The target is a Rubisco LSMT substrate-binding domain-containing protein from rosids, possibly represented here by a single domain. The binder, a nanobody, addresses a largely helical site on it.

Target sequence: MMEVKSARGKGKGVPQSLRALARILSCTTPQDLDHLVTEAGQTDGRLARRPLQDMNKEIQAHQMLSSLFIRLIEERNTTLMSLDSRDSSSLCERLPVRKQMAQDLLHGELRILKSASAWLENYCFSLT

Starting nanobody: QVQLQESGGGLVQAGGSLRLSCAKSGRGYTVNSFGWFRQAPGKEREFVAAIFRVDDSANYADSVKGRFTILRDKGMNTAYLQMNSLEPEDTAVYYCAAGALNTRTGSLTMFWGQGTQVTVSS

Folding the sequences together gives this model.
């Protein structure tokens, strides 16, 4: 589960390495990649640590992450709904403590994913 | 393709209230978030409020907290901005924005409305 982090520039709930990957994947030309390599050499060797200069690509990178997080949220909701259904033959029905623990884990994951998704969309709004 | 149309702007006395609406039209997208922005003459556009489908949370700029409320319908087809205790410094063109997922590809795209004028007189 990805950790939620707070504050502007920290990407609340979204790891910096994941943001960097999204930025790299949003580069479409060799010139884009050359800029990232030059920037890394001038700082600490880490690629794509800073916002892309092309704001459209910076937005696109974070839209990509937001889409991913929305999908993960929907998958967790689907699983949670299946656990709430009555199934007298299921192991969860016969072991209610395990069912509750699974529900608690899923709710914890959902809280983190939702915070990250909201942060990503708000970040994208701020750049427009 | 999505189109956003703002309405509800106008002239209001200081201390008064207005409710802005933003209607989404077009097919092929599911709105995941709505945002409101404003731009006063000679100033940069600034964030006002946003609401997110995934957790139904709302965020507000500090300058409007406690006075403005962002709302949405259940289907995420319309957003609202309830503006209370309006002040002259709230005078601006208000823009609606939406983050929407393409239902075929899953890609998130940002869409903007054309804006609606709000004028607060003293």

All structures and binding outcomes here are computed predictions, with no measurements behind them. Numbering is sequential along each chain and follows no antibody scheme.

The site comprises target residues from Gln63 to Glu74 and from Lys114 to Thr128. Each candidate changes residues of the parent, the best nanobody so far, which is replaced only when a candidate improves on it.

## Candidate 1

Ala98 to Lys and Leu101 to Gln, both in CDR3, are predicted to reduce binding greatly. In the parent, Ala98 grazes target Phe125, and Leu101 rests against target Ser67 and Ile70. The candidate has no reliable pose, perhaps because both sites suit nonpolar side chains.

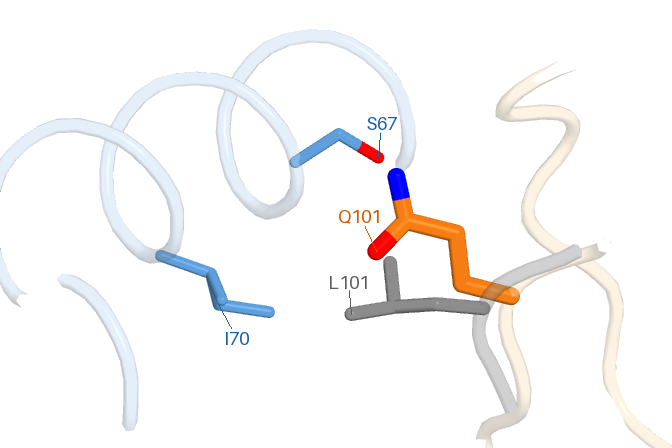
Leu101 to Gln, overlaid on the parent pose near target Ser67 and Ile70, with the old side chain gray, the new one orange and target residues blue. The close-ups each come from a single predicted structure, whose polar contacts are dashed; the text counts only contacts that most of the models share.

## Candidate 2

The variant with Ser33 to Leu in CDR1 and Asp55 to Glu in CDR2 is modelled as a severely compromised binder. Ser33 normally hydrogen-bonds to target Glu121 beside Phe125, while Asp55 lies against target Lys114. No dependable complex emerges. Leucine cannot supply that hydrogen bond and may crowd the site.

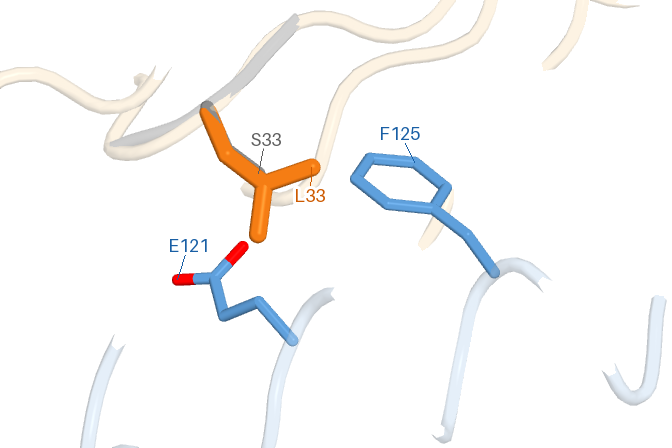
Ser33 to Leu, overlaid on the parent pose near target Glu121 and Phe125.

## Candidate 3

Introduced into CDR1, Ser33 to Gly and Gly35 to Trp are a large predicted setback for binding. The first removes the hydroxyl that bonds to target Glu121. The second puts a bulky ring where glycine just reaches target Phe125. Either could explain why the binder cannot be confidently placed.

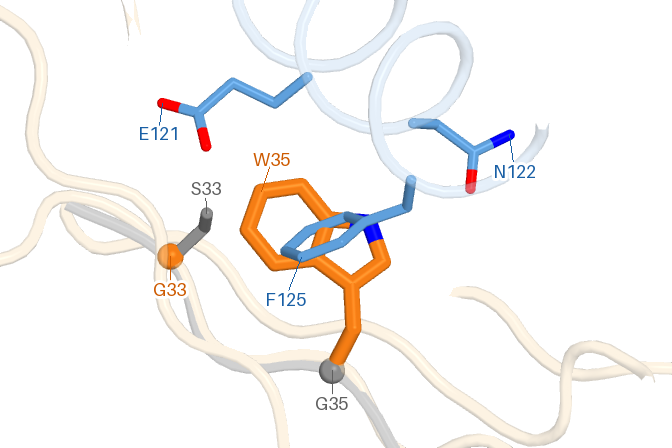
Gly35 to Trp and Ser33 to Gly, overlaid on the parent pose near target Glu121, Asn122 and Phe125.

## Candidate 4

With Asp55 to Asn in CDR2 and Thr109 to Ser in CDR3, predicted binding is greatly enhanced. Asp55 lay against target Lys114, whereas the neutral Asn55 only skims Lys114, Ser115 and Ala118. Position 109 stays in faint contact with target Gln63, and binder Ala97 loses its packing against target Phe125. These contacts do not explain the gain. Both changes are carried forward.

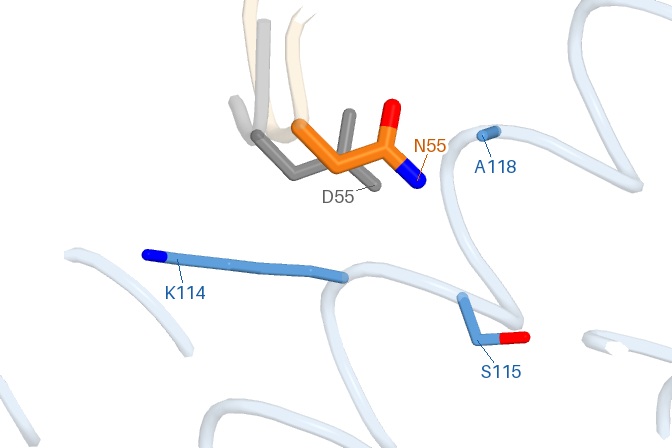
Asp55 to Asn beside target Lys114, Ser115 and Ala118.

## Candidate 5

For Asn55 to His with Leu108 to Glu, the prediction is sharply reduced binding. Asn55 is peripheral, but Leu108 in CDR3 sits against target Gln63 and Glu121. No reliable pose is found, and repulsion between the new carboxylate and target Glu121 is one plausible cause.

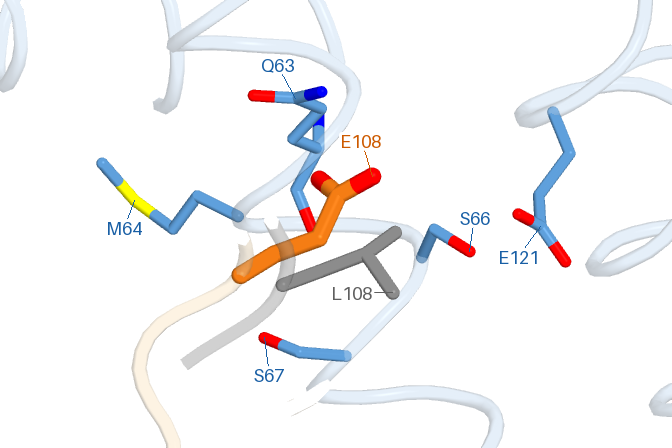
Leu108 to Glu, overlaid on the parent pose near target Gln63, Ser67 and Glu121.

## Candidate 6

The variant carrying Phe34 to Trp in CDR1 and Arg53 to Glu in CDR2 behaves computationally as a far poorer binder. In the parent, these residues only brush target Phe125 and Ile70, respectively. Such light contacts do not account for the lack of a credible pose, although added bulk or the charge reversal may matter.

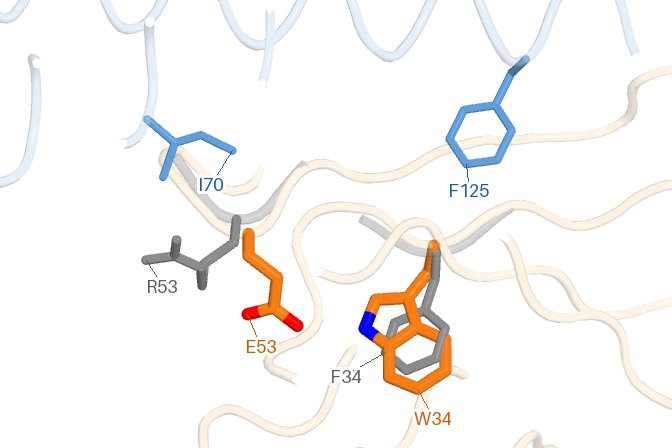
Phe34 to Trp and Arg53 to Glu, overlaid on the parent pose near target Ile70 and Phe125.

## Candidate 7

In this binder, Phe34 to Tyr with Asn55 to Glu is a major setback for predicted binding. The nanobody adopts a different pose. Position 34 now grazes target Leu25 instead of Phe125, and Glu55 finds no stable partner. The parent's marginal contacts at these positions do not explain the move.

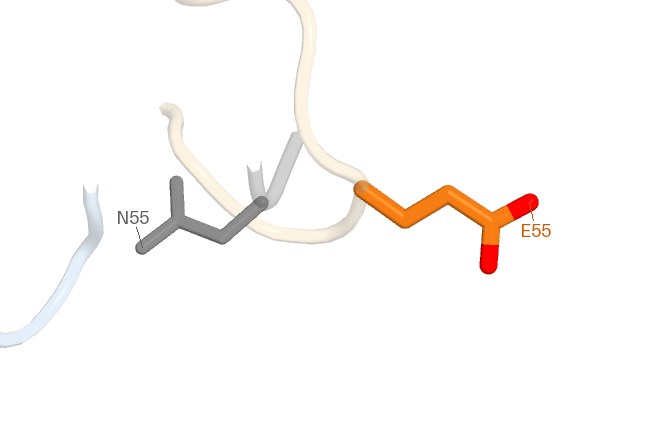
Asn55 to Glu, with the parent overlaid on the new pose and no target residue near enough to draw.

## Candidate 8

With Phe52 to Leu and Leu101 to Glu, expected binding is diminished. The Phe52 ring in CDR2 spans target Ala118, Glu121, Asn122 and Phe125, while Leu101 covers target Ser67 and Ile70. The candidate docks differently, with Leu52 against target Cys27, Thr29 and Leu33 and Glu101 lacking a steady contact. Losing nonpolar surface at both positions may disfavor the original site.

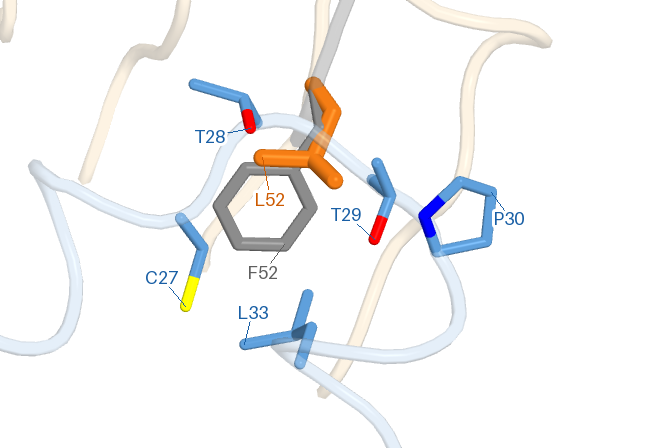
Phe52 to Leu near target Cys27, Thr29 and Leu33, with the parent overlaid on the new pose.

## Candidate 9

Ser109 to Pro and Met110 to His, both in CDR3, are predicted to reduce binding severely. Ser109 hardly meets target Gln63, but Met110 lies across target Cys124, Phe125 and Thr128. The candidate has no trustworthy pose. Proline may distort the loop, and histidine may fit this patch less well than flexible, nonpolar methionine.

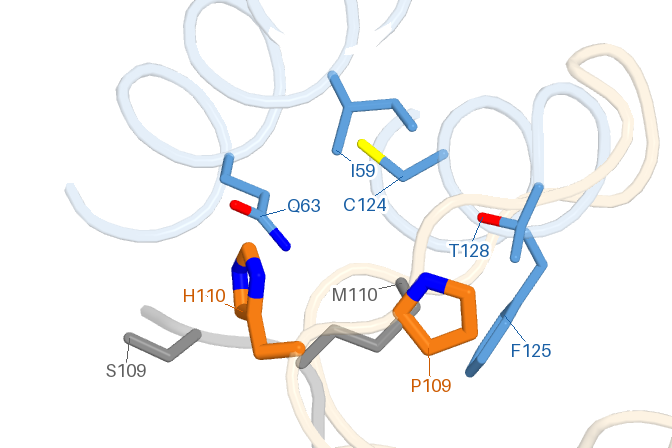
Met110 to His and Ser109 to Pro, overlaid on the parent pose near target Gln63, Cys124, Phe125 and Thr128.

## Candidate 10

The variant with Phe34 to Val in CDR1 and Gly99 to Met in CDR3 is modelled as an improved binder. Position 34 remains marginal to target Phe125. Where Gly99 scarcely reached target Glu121 and Phe125, Met99 settles against both and against Gln63. Filling this space probably helps, though the two changes are not tested separately. Both are carried forward.

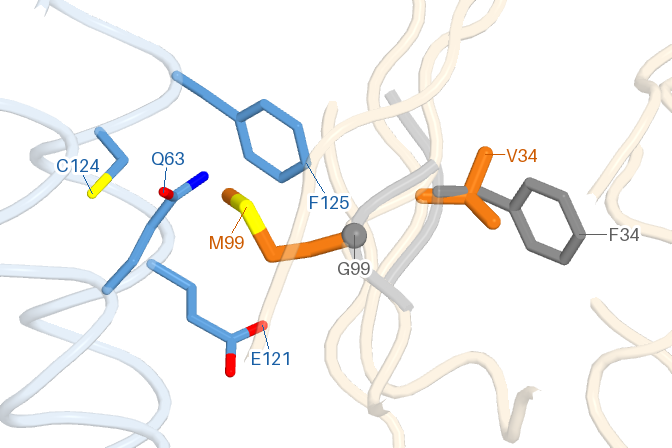
Gly99 to Met and Phe34 to Val beside target Gln63, Glu121, Cys124 and Phe125.

## Candidate 11

Introduced together, Gly35 to Leu in CDR1 and Ser57 to Asp in CDR2 are a predicted setback. Both positions were marginal contacts. Leu35 now presses on target Glu121 and Phe125, and Asp57 forms a salt bridge with target Lys114. However, the pose shifts. The framework gains contacts with target Asn122 and Phe125, while binder Asn32, Ser33 and Phe37 lose their packing against target Glu121, Phe125 and Thr128, respectively. Leucine may act as a wedge.

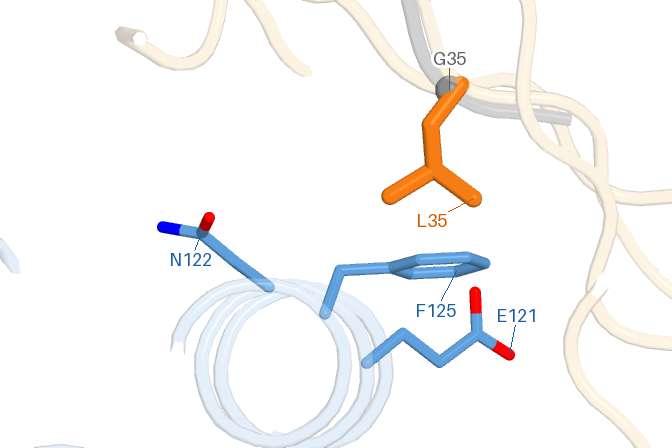
Gly35 to Leu near target Glu121, Asn122 and Phe125, with the parent overlaid on the new pose.

## Candidate 12

With Ser33 to Pro and Leu108 to Thr, computed binding is greatly diminished. Proline lacks the hydroxyl that bonds to target Glu121, and threonine offers less nonpolar reach toward target Gln63 and Glu121. Either loss could underlie the absence of a reliable complex.

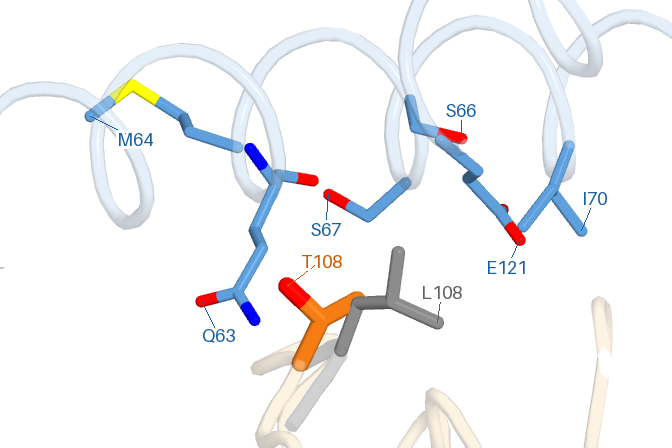
Leu108 to Thr, overlaid on the parent pose near target Gln63, Ser67, Ile70 and Glu121.

## Candidate 13

For Val34 to Asp with Ser57 to Leu, the prediction is reduced binding. Asp34 still grazes target Phe125, while Leu57 gives up serine's faint contact with target Ala118. Binder Val54 and Met110 gain contacts, but Met99 loses its packing against target Gln63, as does Leu108 against target Glu121. The effect may therefore be indirect, through altered loop packing.

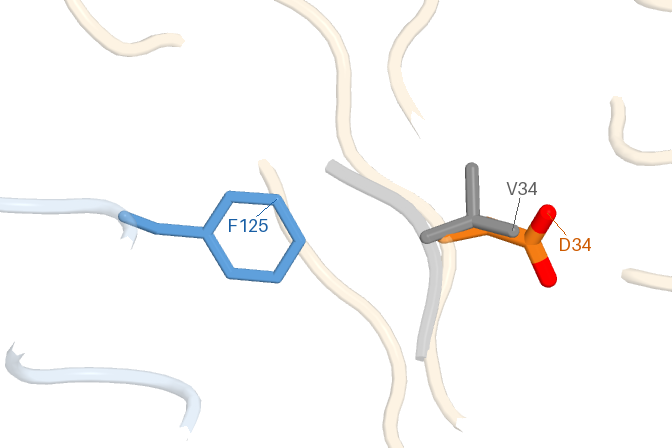
Val34 to Asp beside target Phe125.

## Candidate 14

The variant bearing Ser33 to Trp and Asn59 to Leu is predicted to be a much weaker binder. In the parent, Ser33 hydrogen-bonds to target Glu121, and Asn59 in CDR2 to target Asn122. Hydrophobic replacements probably forfeit both bonds, and no convincing pose remains.

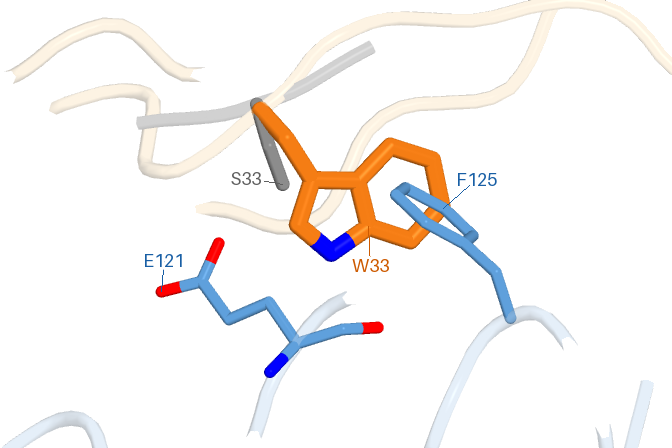
Ser33 to Trp, overlaid on the parent pose near target Glu121 and Phe125.

## Candidate 15

Introduced into CDR2, Phe52 to Gly and Val54 to Trp are a setback for modelled binding. Gly52 keeps none of the ring's steady contacts, while Trp54 adds target Ile70 to valine's partners, Ile73 and Lys114. Binder Arg53 gains a salt bridge with target Glu74, but Asn59 loses its bond to target Asn122, and binder Met99 and Leu108 each lose some packing. Gains at the edge apparently cannot replace the central ring.

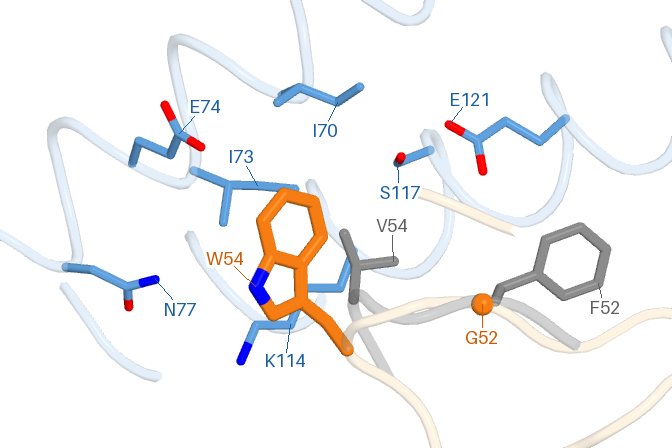
Val54 to Trp and Phe52 to Gly beside target Ile70, Ile73, Glu74, Lys114 and Glu121.

## Candidate 16

With Phe52 to Tyr and Leu101 to Tyr, predicted binding is diminished. Tyr52 retains the ring contacts and adds a hydrogen bond to target Asn122. Tyr101 keeps target Ile70 and bonds to Glu74 but no longer rests on Ser67, which gains bonds to the backbone of binder Gly106 and Leu108. The contacts do not readily explain the decline, although stripping water from the new hydroxyls may cost more than their bonds return.

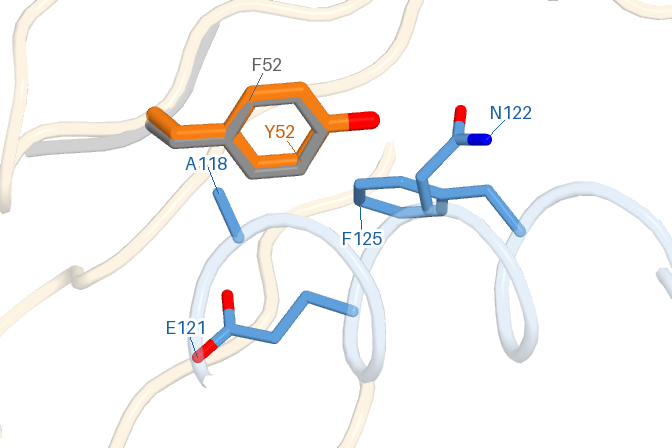
Phe52 to Tyr beside target Ala118, Glu121, Asn122 and Phe125.

## Candidate 17

Phe52 to Tyr with Asn59 to Gly is predicted to reduce binding greatly. The nanobody relocates, with Tyr52 bonding to the backbone of target Ile24 and lying against Cys27, Thr28 and Thr29, and Gly59 just reaching target Leu33. Losing the Asn59 bond to target Asn122 may help release the original pose, but tyrosine could also contribute.

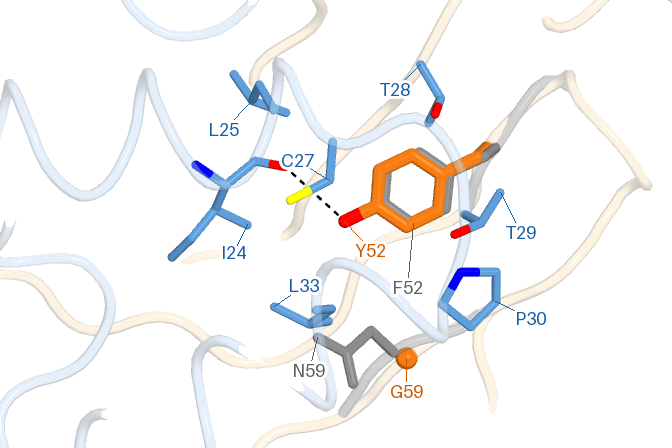
Phe52 to Tyr and Asn59 to Gly near target Ile24, Cys27, Thr28, Thr29 and Leu33, with the parent overlaid on the new pose.

## The resulting design

Candidate 10 is the best design overall and is predicted to bind far better than the starting nanobody. It carries Phe34 to Val, Asp55 to Asn, Gly99 to Met and Thr109 to Ser.

Final sequence: QVQLQESGGGLVQAGGSLRLSCAKSGRGYTVNSVGWFRQAPGKEREFVAAIFRVNDSANYADSVKGRFTILRDKGMNTAYLQMNSLEPEDTAVYYCAAMALNTRTGSLSMFWGQGTQVTVSS

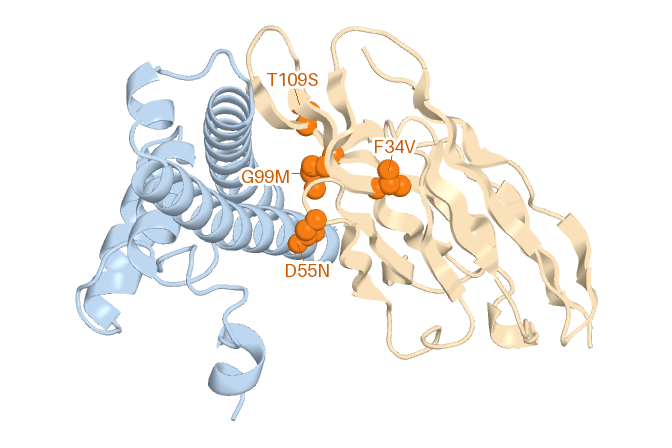
The whole final complex, with the target pale blue, the binder pale orange and side chains that differ from the start as orange spheres.

## What the target wants

The predictions favor a nonpolar enclosure for target Phe125, built from binder Phe37, Phe47, Ala50, Phe52, Met99 and Met110. Beside it, they favor small polar side chains, with Asn32 and Ser33 bonding to target Glu121 and Asn59 to target Asn122. Aliphatic residues cover the flanks: Val54 at target Ile73 and Lys114, Leu101 at target Ser67 and Ile70, and Leu108 at target Gln63 and Glu121. Framework Arg45 and Trp112 hold target Thr128.

Because every candidate pairs two changes, preferences at single positions remain inferences. The predictions favor Asn55 together with Ser109, and Val34 together with Met99. They disfavor replacing binder Ser33, Phe52 or Asn59, enlarging Gly35, placing glutamate at position 55, or making positions 101, 108 and 110 more polar. New hydrogen bonds or salt bridges are no guarantee of better predicted binding, particularly when the fit around target Glu121 and Phe125 is disturbed.